Biochemist: The target is bL21, a protein of the bacterial large ribosomal subunit, and the binder is a nanobody.

Target sequence: MYAVVRTGGQQYRVSTGDTITVKRLEAEVGAEVELSDILLIAGGDAGPQIGAPVVDGAVVRARVDSHQKGDKRETFKYIRRHRSRVRRGFRPSETTLTITAVEA

Starting nanobody: QVQLQESGGGLVQAGGSLRLSCAASGQGFRILAMGWFRQAPGKEREFVALIIFDLDSTYYADSVQGRFTISRDNAETTVYLQMNSLKPEDTAVYYCAALALNLRLGHLVLLYWGQGTQVTVSS

This is the structural model for those sequences.
Amino acid sequence: MYAVVRTGGQQYRVSTGDTITVKRLEAEVGAEVELSDILLIAGGDAGPQIGAPVVDGAVVRARVDSHQKGDKRETFKYIRRHRSRVRRGFRPSETTLTITAVEA
Amino acid sequence: QVQLQESGGGLVQAGGSLRLSCAASGQGFRILAMGWFRQAPGKEREFVALIIFDLDSTYYADSVQGRFTISRDNAETTVYLQMNSLKPEDTAVYYCAALALNLRLGHLVLLYWGQGTQVTVSS
Repeated sequence: MYAVVRTGGQQYRVSTGDTITVKRLEAEVGAEVELSDILLIAGGDAGPQIGAPVVDGAVVRARVDSHQKGDKRETFKYIRRHRSRVRRGFRPSETTLTITAVEA
Repeated sequence: QVQLQESGGGLVQAGGSLRLSCAASGQGFRILAMGWFRQAPGKEREFVALIIFDLDSTYYADSVQGRFTISRDNAETTVYLQMNSLKPEDTAVYYCAALALNLRLGHLVLLYWGQGTQVTVSS
């Protein structure tokens, strides 16, 4: 059984036990969070459940493993680095989750 | 990225049949599911049929159950919608949709839509 969840403007296929990295969530490390923006549940005994726009009554539970900055991203403004003297990076704020349950 | 190309729409008399096709192309993705939605003028887009590839399971809206059949080509990522016993209320633009798993980014899934194909059922 798996779910397709939407968080941070992205969609993820998840099953219990999976680890995913998403846009930073406001929760403490070790906390359990609910992902309720569920577009699809597949592989359950009742057949697939399709969101309209979301699957009502379904929940994905996850434990917050960590918060971090993602890999440093560089811009194509290297031509301007003589003026700024330092390469400017952007590192997105991320949250790593372990999926603890897919409840339909 | 995935590209969807729909075909098979047209004009048909009530009681008639049409077969829609949707071909998915692209690299670096695995298709999880494909399906059909439709939108009549002045109405919201509604679900019609879904096929889930890894489970080989199908699901239909109540309004088309028993009349429409979704299927796929096992060798290719093409899905078909066989529409039998068509009624004037089936008149709509039919959109193909696909959920695609990005093989490089692990669990990331993207939703793709086709351009739509017109189905018109005359009485």

Where is the site?

Structural biologist: It spans strand residues around Y2, V4, Q10 to R13 and D18 to I20, plus the stretch from L40 to I50, much of it loop. Numbering is sequential along each chain, with no antibody scheme. All structures and outcomes here are computed, so they are plausible but untested by measurement.

Biochemist: In the binder's CDR3, L99 grazes target L40, while H107 hydrogen-bonds to the R13 backbone and lies against D18 and I20. Does L99->R/H107->R improve predicted binding?

Structural biologist: No, it makes it worse. The model cannot place this variant reliably. Added positive charge near target R13 may be unwelcome, but either mutation could be responsible.

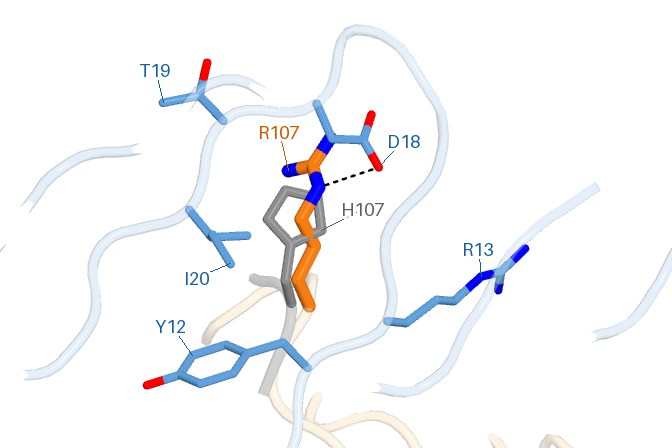
H107->R near target R13, D18 and I20, with the old side chain gray, the new one orange and target residues blue. The close-ups each come from a single predicted structure, whose polar contacts are dashed; only those that persist from model to model count as bonds in the text.

Biochemist: Binder S57, in CDR2, has no stable contact. Is the S57->R variant predicted to bind more tightly than the incumbent, our best design so far?

Structural biologist: No, less tightly. Its placement is uncertain, so there are no contacts to explain why.

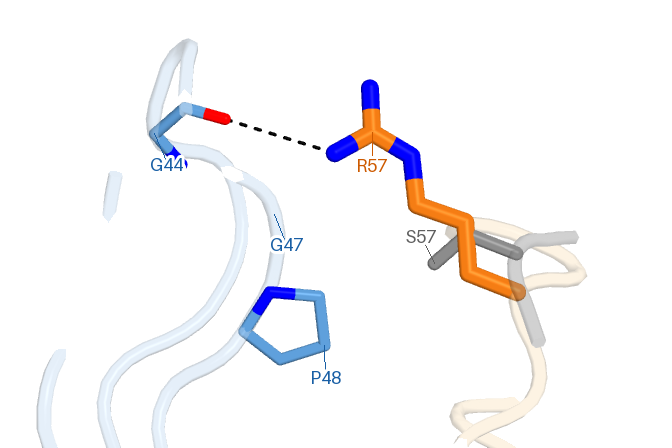
S57->R beside target G44, G47 and P48.

Biochemist: Binder R30, in CDR1, sits near the like charge of target R13. I52, in CDR2, touches A42 and P48, and H107 holds the R13 backbone. Does R30->Q/I52->F/H107->I improve modelled complementarity?

Structural biologist: No, predicted binding worsens, with no dependable pose. Any relief of charge repulsion may be outweighed by the other mutations.

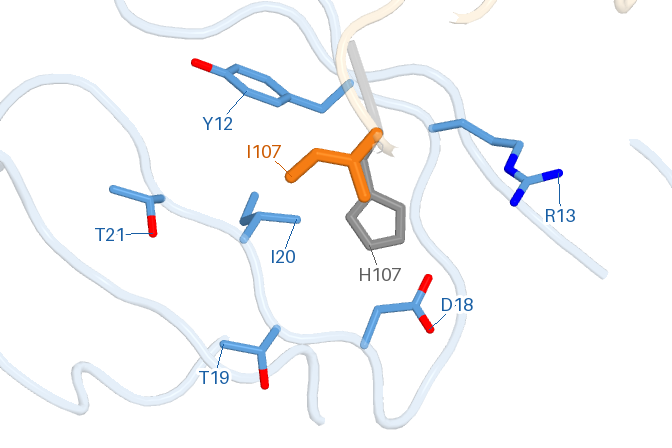
H107->I near target R13, D18 and I20.

Biochemist: Binder L32, in CDR1, rests against target R13. Does L32->W improve predicted binding?

Structural biologist: Yes, and it is carried forward. W32 keeps R13 and also reaches Y2 and V4, so the broad indole probably covers surface that leucine leaves bare. Binder L55 gains target Y2 and L108 gains Y12, although I52 loses A42.

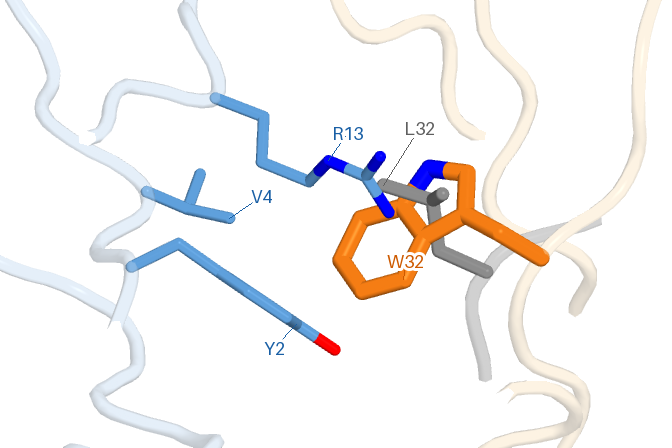
L32->W against target Y2, V4 and R13.

Biochemist: In CDR2, D54 now forms a salt bridge with target R13, and L55 touches Y2, A42 and G43. Should the D54->L/L55->M variant bind more tightly than the incumbent?

Structural biologist: No, far less tightly by prediction, and no reliable pose emerges. Leucine cannot pair with arginine's charge, a plausible cost, though the methionine may contribute.

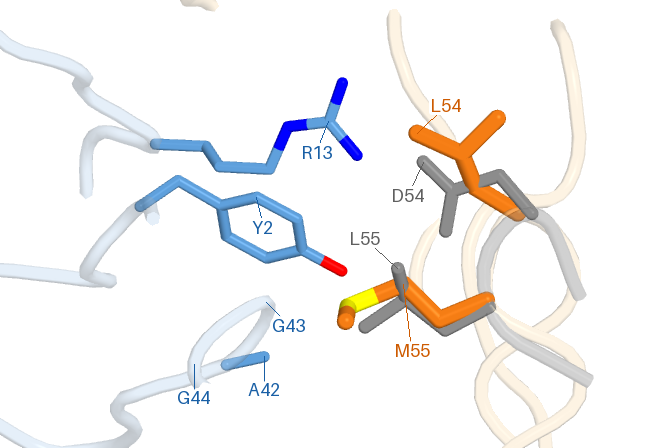
D54->L/L55->M laid onto the earlier design's pose, near target Y2, R13, A42 and G43.

Biochemist: Binder I52 is left touching target P48. Does I52->Y improve complementarity?

Structural biologist: No, predicted binding worsens greatly, and the model finds no trustworthy arrangement. Perhaps the larger ring cannot be accommodated with these neighbours.

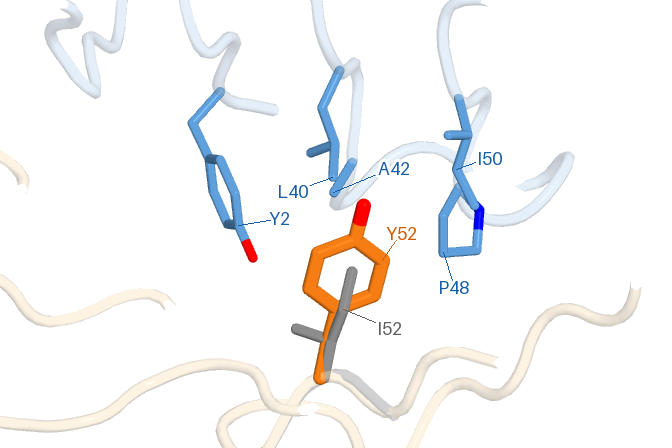
I52->Y laid onto the earlier design's pose, near target L40, A42 and P48.

Biochemist: Y59, in CDR2, lies against target P48 and I50. Does Y59->N improve predicted binding?

Structural biologist: Yes, giving a new incumbent. N59 keeps I50 and hydrogen-bonds to the P48 backbone. A small amide seems to suit this loop's exposed backbone better than a ring, even though binder D54 loses its salt bridge to R13.

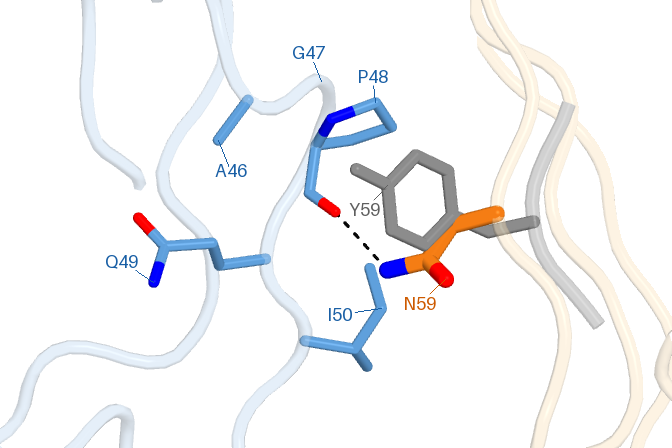
Y59->N beside target P48 and I50.

Biochemist: Binder S57 now brushes target P48. On this background, is the S57->R variant expected to bind more tightly than the incumbent?

Structural biologist: No, less tightly. Yet R57 hydrogen-bonds to the D45 backbone and contacts P48, and the bridge from binder D54 to R13 returns. The contacts don't explain the loss.

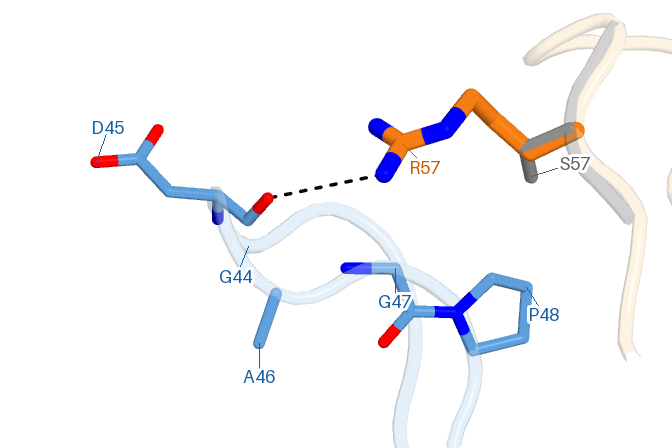
S57->R beside target D45 and P48.

Biochemist: L50, in CDR2, touches target I50, and H107 still meets R13, D18 and I20. Does L50->Y/H107->E improve complementarity?

Structural biologist: No, predicted binding worsens sharply, with no convincing pose. Tyrosine might crowd target I50, or glutamate might repel D18; this variant cannot separate them.

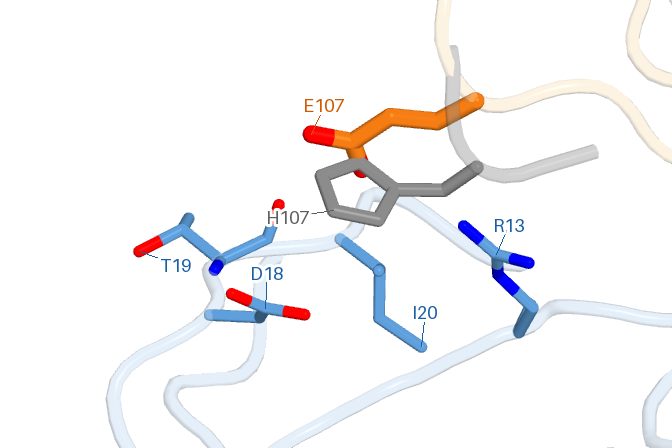
H107->E laid onto the earlier design's pose, near target R13, D18 and I20.

Biochemist: Binder L55 contacts target Y2, A42 and G43, while G106, in CDR3, makes no lasting contact. Does L55->E/G106->P improve predicted binding?

Structural biologist: Yes, and both are kept. E55 stays against Y2 and hydrogen-bonds to it and to the G43 backbone, while binder S57 settles against P48. P106 makes no steady contact but could stiffen CDR3, so neither mutation gets sole credit.

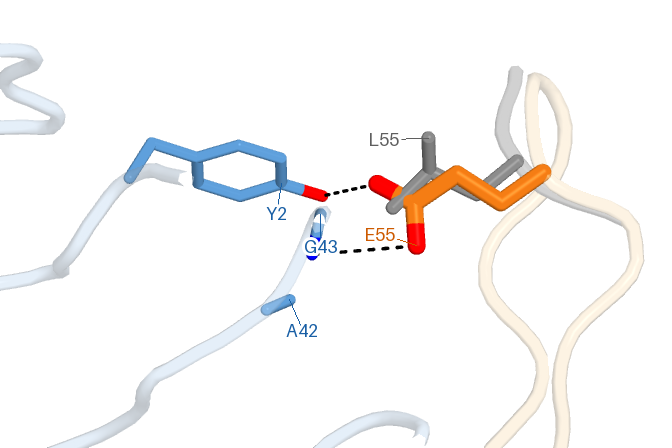
L55->E near target Y2, A42 and G43.

Biochemist: Binder I52 touches target P48, T58 grazes it, and R104, in CDR3, has no regular partner. Should the I52->Y/T58->A/R104->K variant bind more tightly than the incumbent?

Structural biologist: No, far less tightly in the model. Y52 meets A42 instead, and A58 and K104 hold nothing. Binder W32, F37 and N59 gain contacts, but E55 loses Y2 and S57 loses P48, suggesting an unfavorable shift of CDR2.

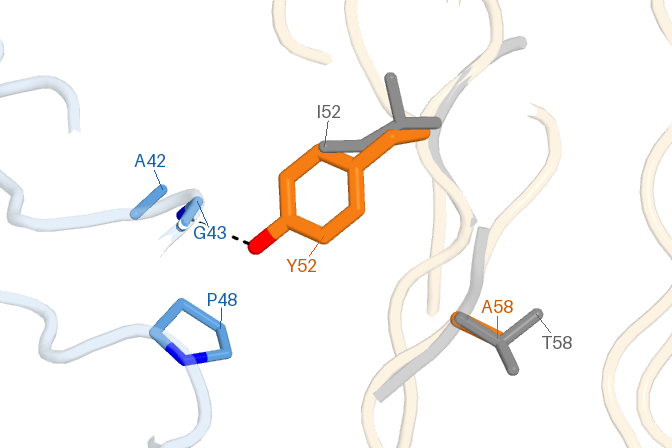
I52->Y/T58->A near target A42, G43 and P48, with the old binder laid onto the new pose.

Biochemist: Take I52->Y alone on this incumbent, again replacing the contact with target P48. Does it improve complementarity?

Structural biologist: No, predicted binding worsens greatly and the pose is unresolved. In this setting the tyrosine is enough to do the damage.

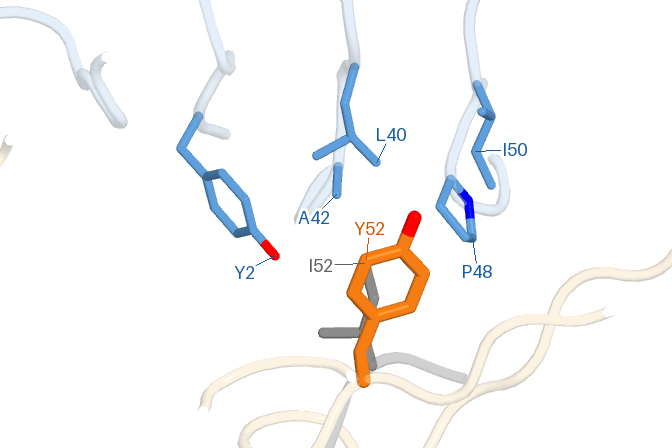
I52->Y near target L40, A42 and P48.

Biochemist: L110, in CDR3, has no steady target contact. Does L110->D improve predicted binding?

Structural biologist: No, it's roughly neutral, and the incumbent stays. D110 also lacks a partner, which probably explains the tolerance. Binder S57 loses P48 and V109 loses V4 at little apparent cost.

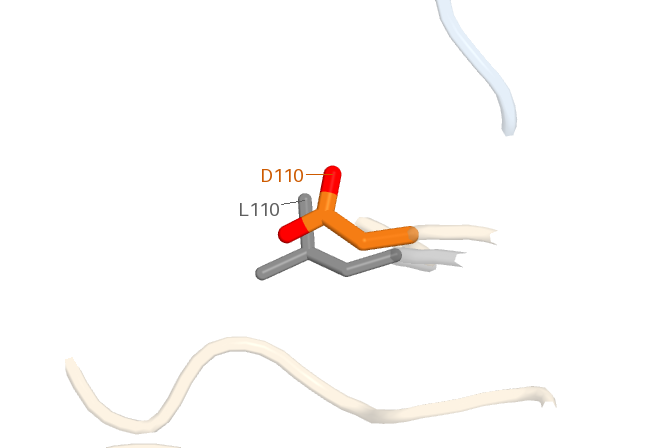
L110->D, with no target residue close enough to be drawn.

Biochemist: Binder L99 only skims target L40. Is the L99->N variant predicted to bind more tightly than the incumbent?

Structural biologist: No, less tightly. N99 makes no stable contact, although binder W32 picks up L40. Even a marginal leucine may help by keeping this patch nonpolar.

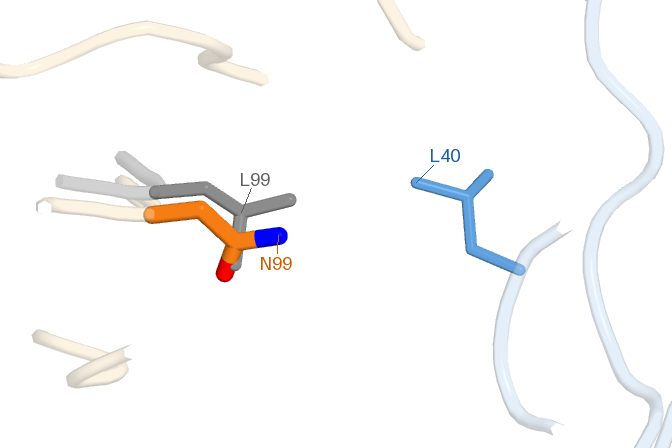
L99->N near target L40.

Biochemist: Binder R30 remains near target R13, T58 brushes P48, and L108, in CDR3, lies against Q10 and Y12. Does R30->L/T58->E/L108->E improve complementarity?

Structural biologist: No, predicted binding worsens. L30 has no steady contact, E58 still brushes P48, and E108 keeps Y12 but loses Q10. Poorer packing at 108 is one possible cause, and removing the like charge is again insufficient.

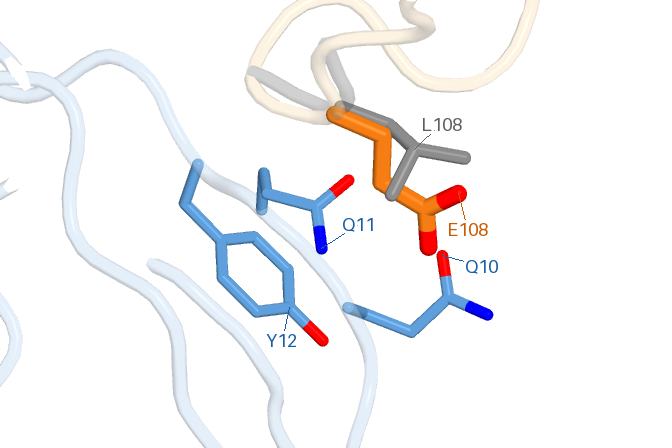
L108->E near target Q10 and Y12.

Biochemist: Binder L50 now sits against both P48 and I50 of the target. Does L50->G improve predicted binding?

Structural biologist: No, it makes it much worse. Glycine touches neither, and binder S57 loses P48 too. Removing the side chain probably leaves a hollow in a hydrophobic contact.

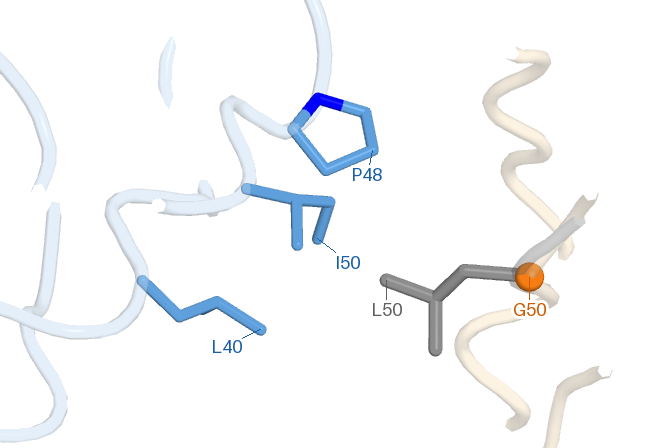
L50->G near target L40, P48 and I50.

Biochemist: Binder W32 covers target Y2, V4 and R13, while F53 in CDR2 and L105 in CDR3 have no steady partners. Should the W32->L/F53->Y/L105->Y variant bind more tightly than the incumbent?

Structural biologist: No, the prediction is less tightly. L32 retains only R13, and neither tyrosine engages. Binder I52 gains L40 and A42, but E55 loses Y2 and L108 loses Y12. Losing the indole is the likely cause, given its earlier benefit alone.

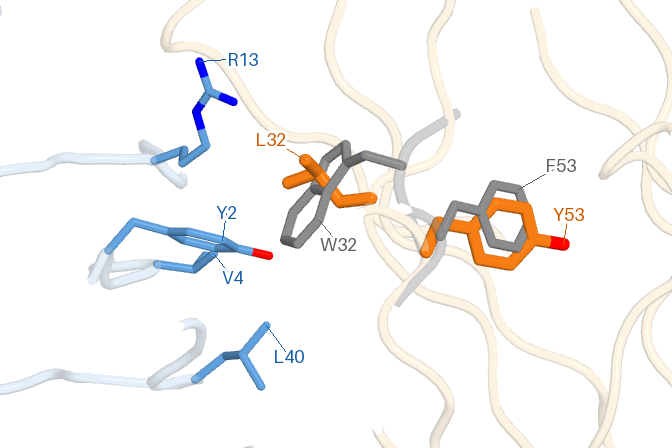
W32->L/F53->Y near target Y2, V4, R13 and L40.

Biochemist: L101, in CDR3, leans on target R13. Does L101->Y improve complementarity?

Structural biologist: No, predicted binding is essentially unchanged, so L101 stays. Y101 loses that contact, and binder R30 is no longer near R13. A lost contact and an eased repulsion may cancel.

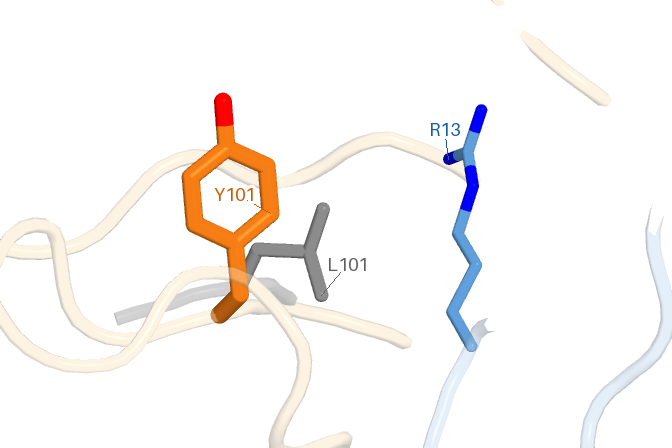
L101->Y near target R13.

Biochemist: Binder I52 and S57 both touch target P48, and L110 has no stable contact. Does I52->Y/S57->R/L110->D improve predicted binding?

Structural biologist: Yes, and all three are carried forward. Y52 lies against G43 and hydrogen-bonds to its backbone. R57 does likewise with G43 and G44 and forms a salt bridge with D45, while D110 just brushes Q11. Binder W32 trades V4 for A42, framework F47 trades I50 for G47, F37 takes up I50, and E55 loses its hydrogen bond to Y2.

Separately, Y52 and R57 each weaken predicted binding and D110 is neutral. Together, the tyrosine and arginine may support a new fit to the glycine-rich loop, but no variant isolates that pair, and R57 alone appears only on earlier backgrounds.

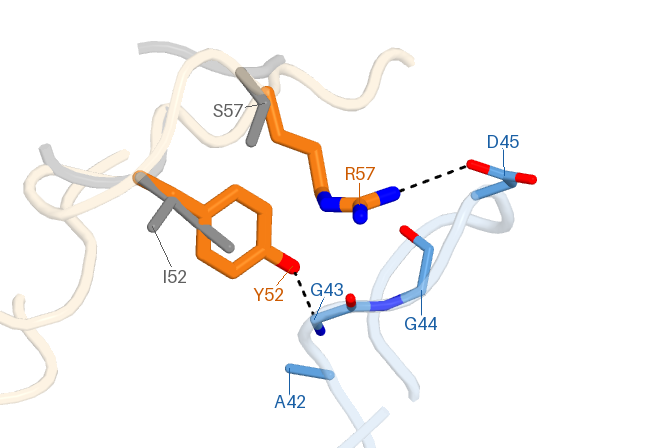
I52->Y/S57->R against target G43, G44 and D45, with the old binder laid onto the new pose.

Biochemist: Which design is best overall?

Structural biologist: That last variant, which carries L32->W/I52->Y/L55->E/S57->R/Y59->N/G106->P/L110->D. It is predicted to bind far better than the start, with a confidently modelled interface.

Final nanobody: QVQLQESGGGLVQAGGSLRLSCAASGQGFRIWAMGWFRQAPGKEREFVALIYFDEDRTNYADSVQGRFTISRDNAETTVYLQMNSLKPEDTAVYYCAALALNLRLPHLVDLYWGQGTQVTVSS

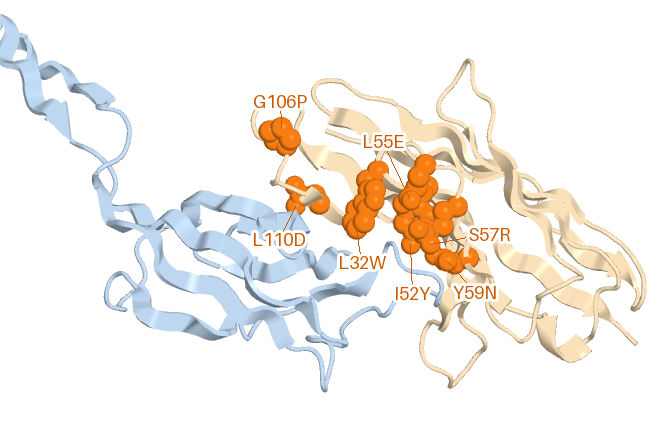
The whole final complex, with the target pale blue, the binder pale orange and side chains that differ from the start as orange spheres.

Biochemist: So what does this target want from a binder?

Structural biologist: The predictions favor a CDR3 that pairs with the target's strand, through backbone hydrogen bonds from binder H107 to R13 and V109 to Q11, with L108 against Q10 and Y12. They favor a large aromatic at binder 32, covering Y2, R13 and A42, and leucines at 50 and 99, facing P48 and L40. An acid at binder 54 can pair with R13.

The target's loop from G43 to A46 offers exposed backbone and the charge of D45. The favored answer is hydrogen-bond donors: a small amide at binder 59, with tyrosine at 52 and arginine at 57 introduced together, here alongside D110.

The predictions argue against adding Y52 or R57 singly, stripping the side chain from 50 or putting asparagine at 99. Every variant replacing H107 or D54 also fares worse, though each carries other mutations, so keeping both is the cautious choice.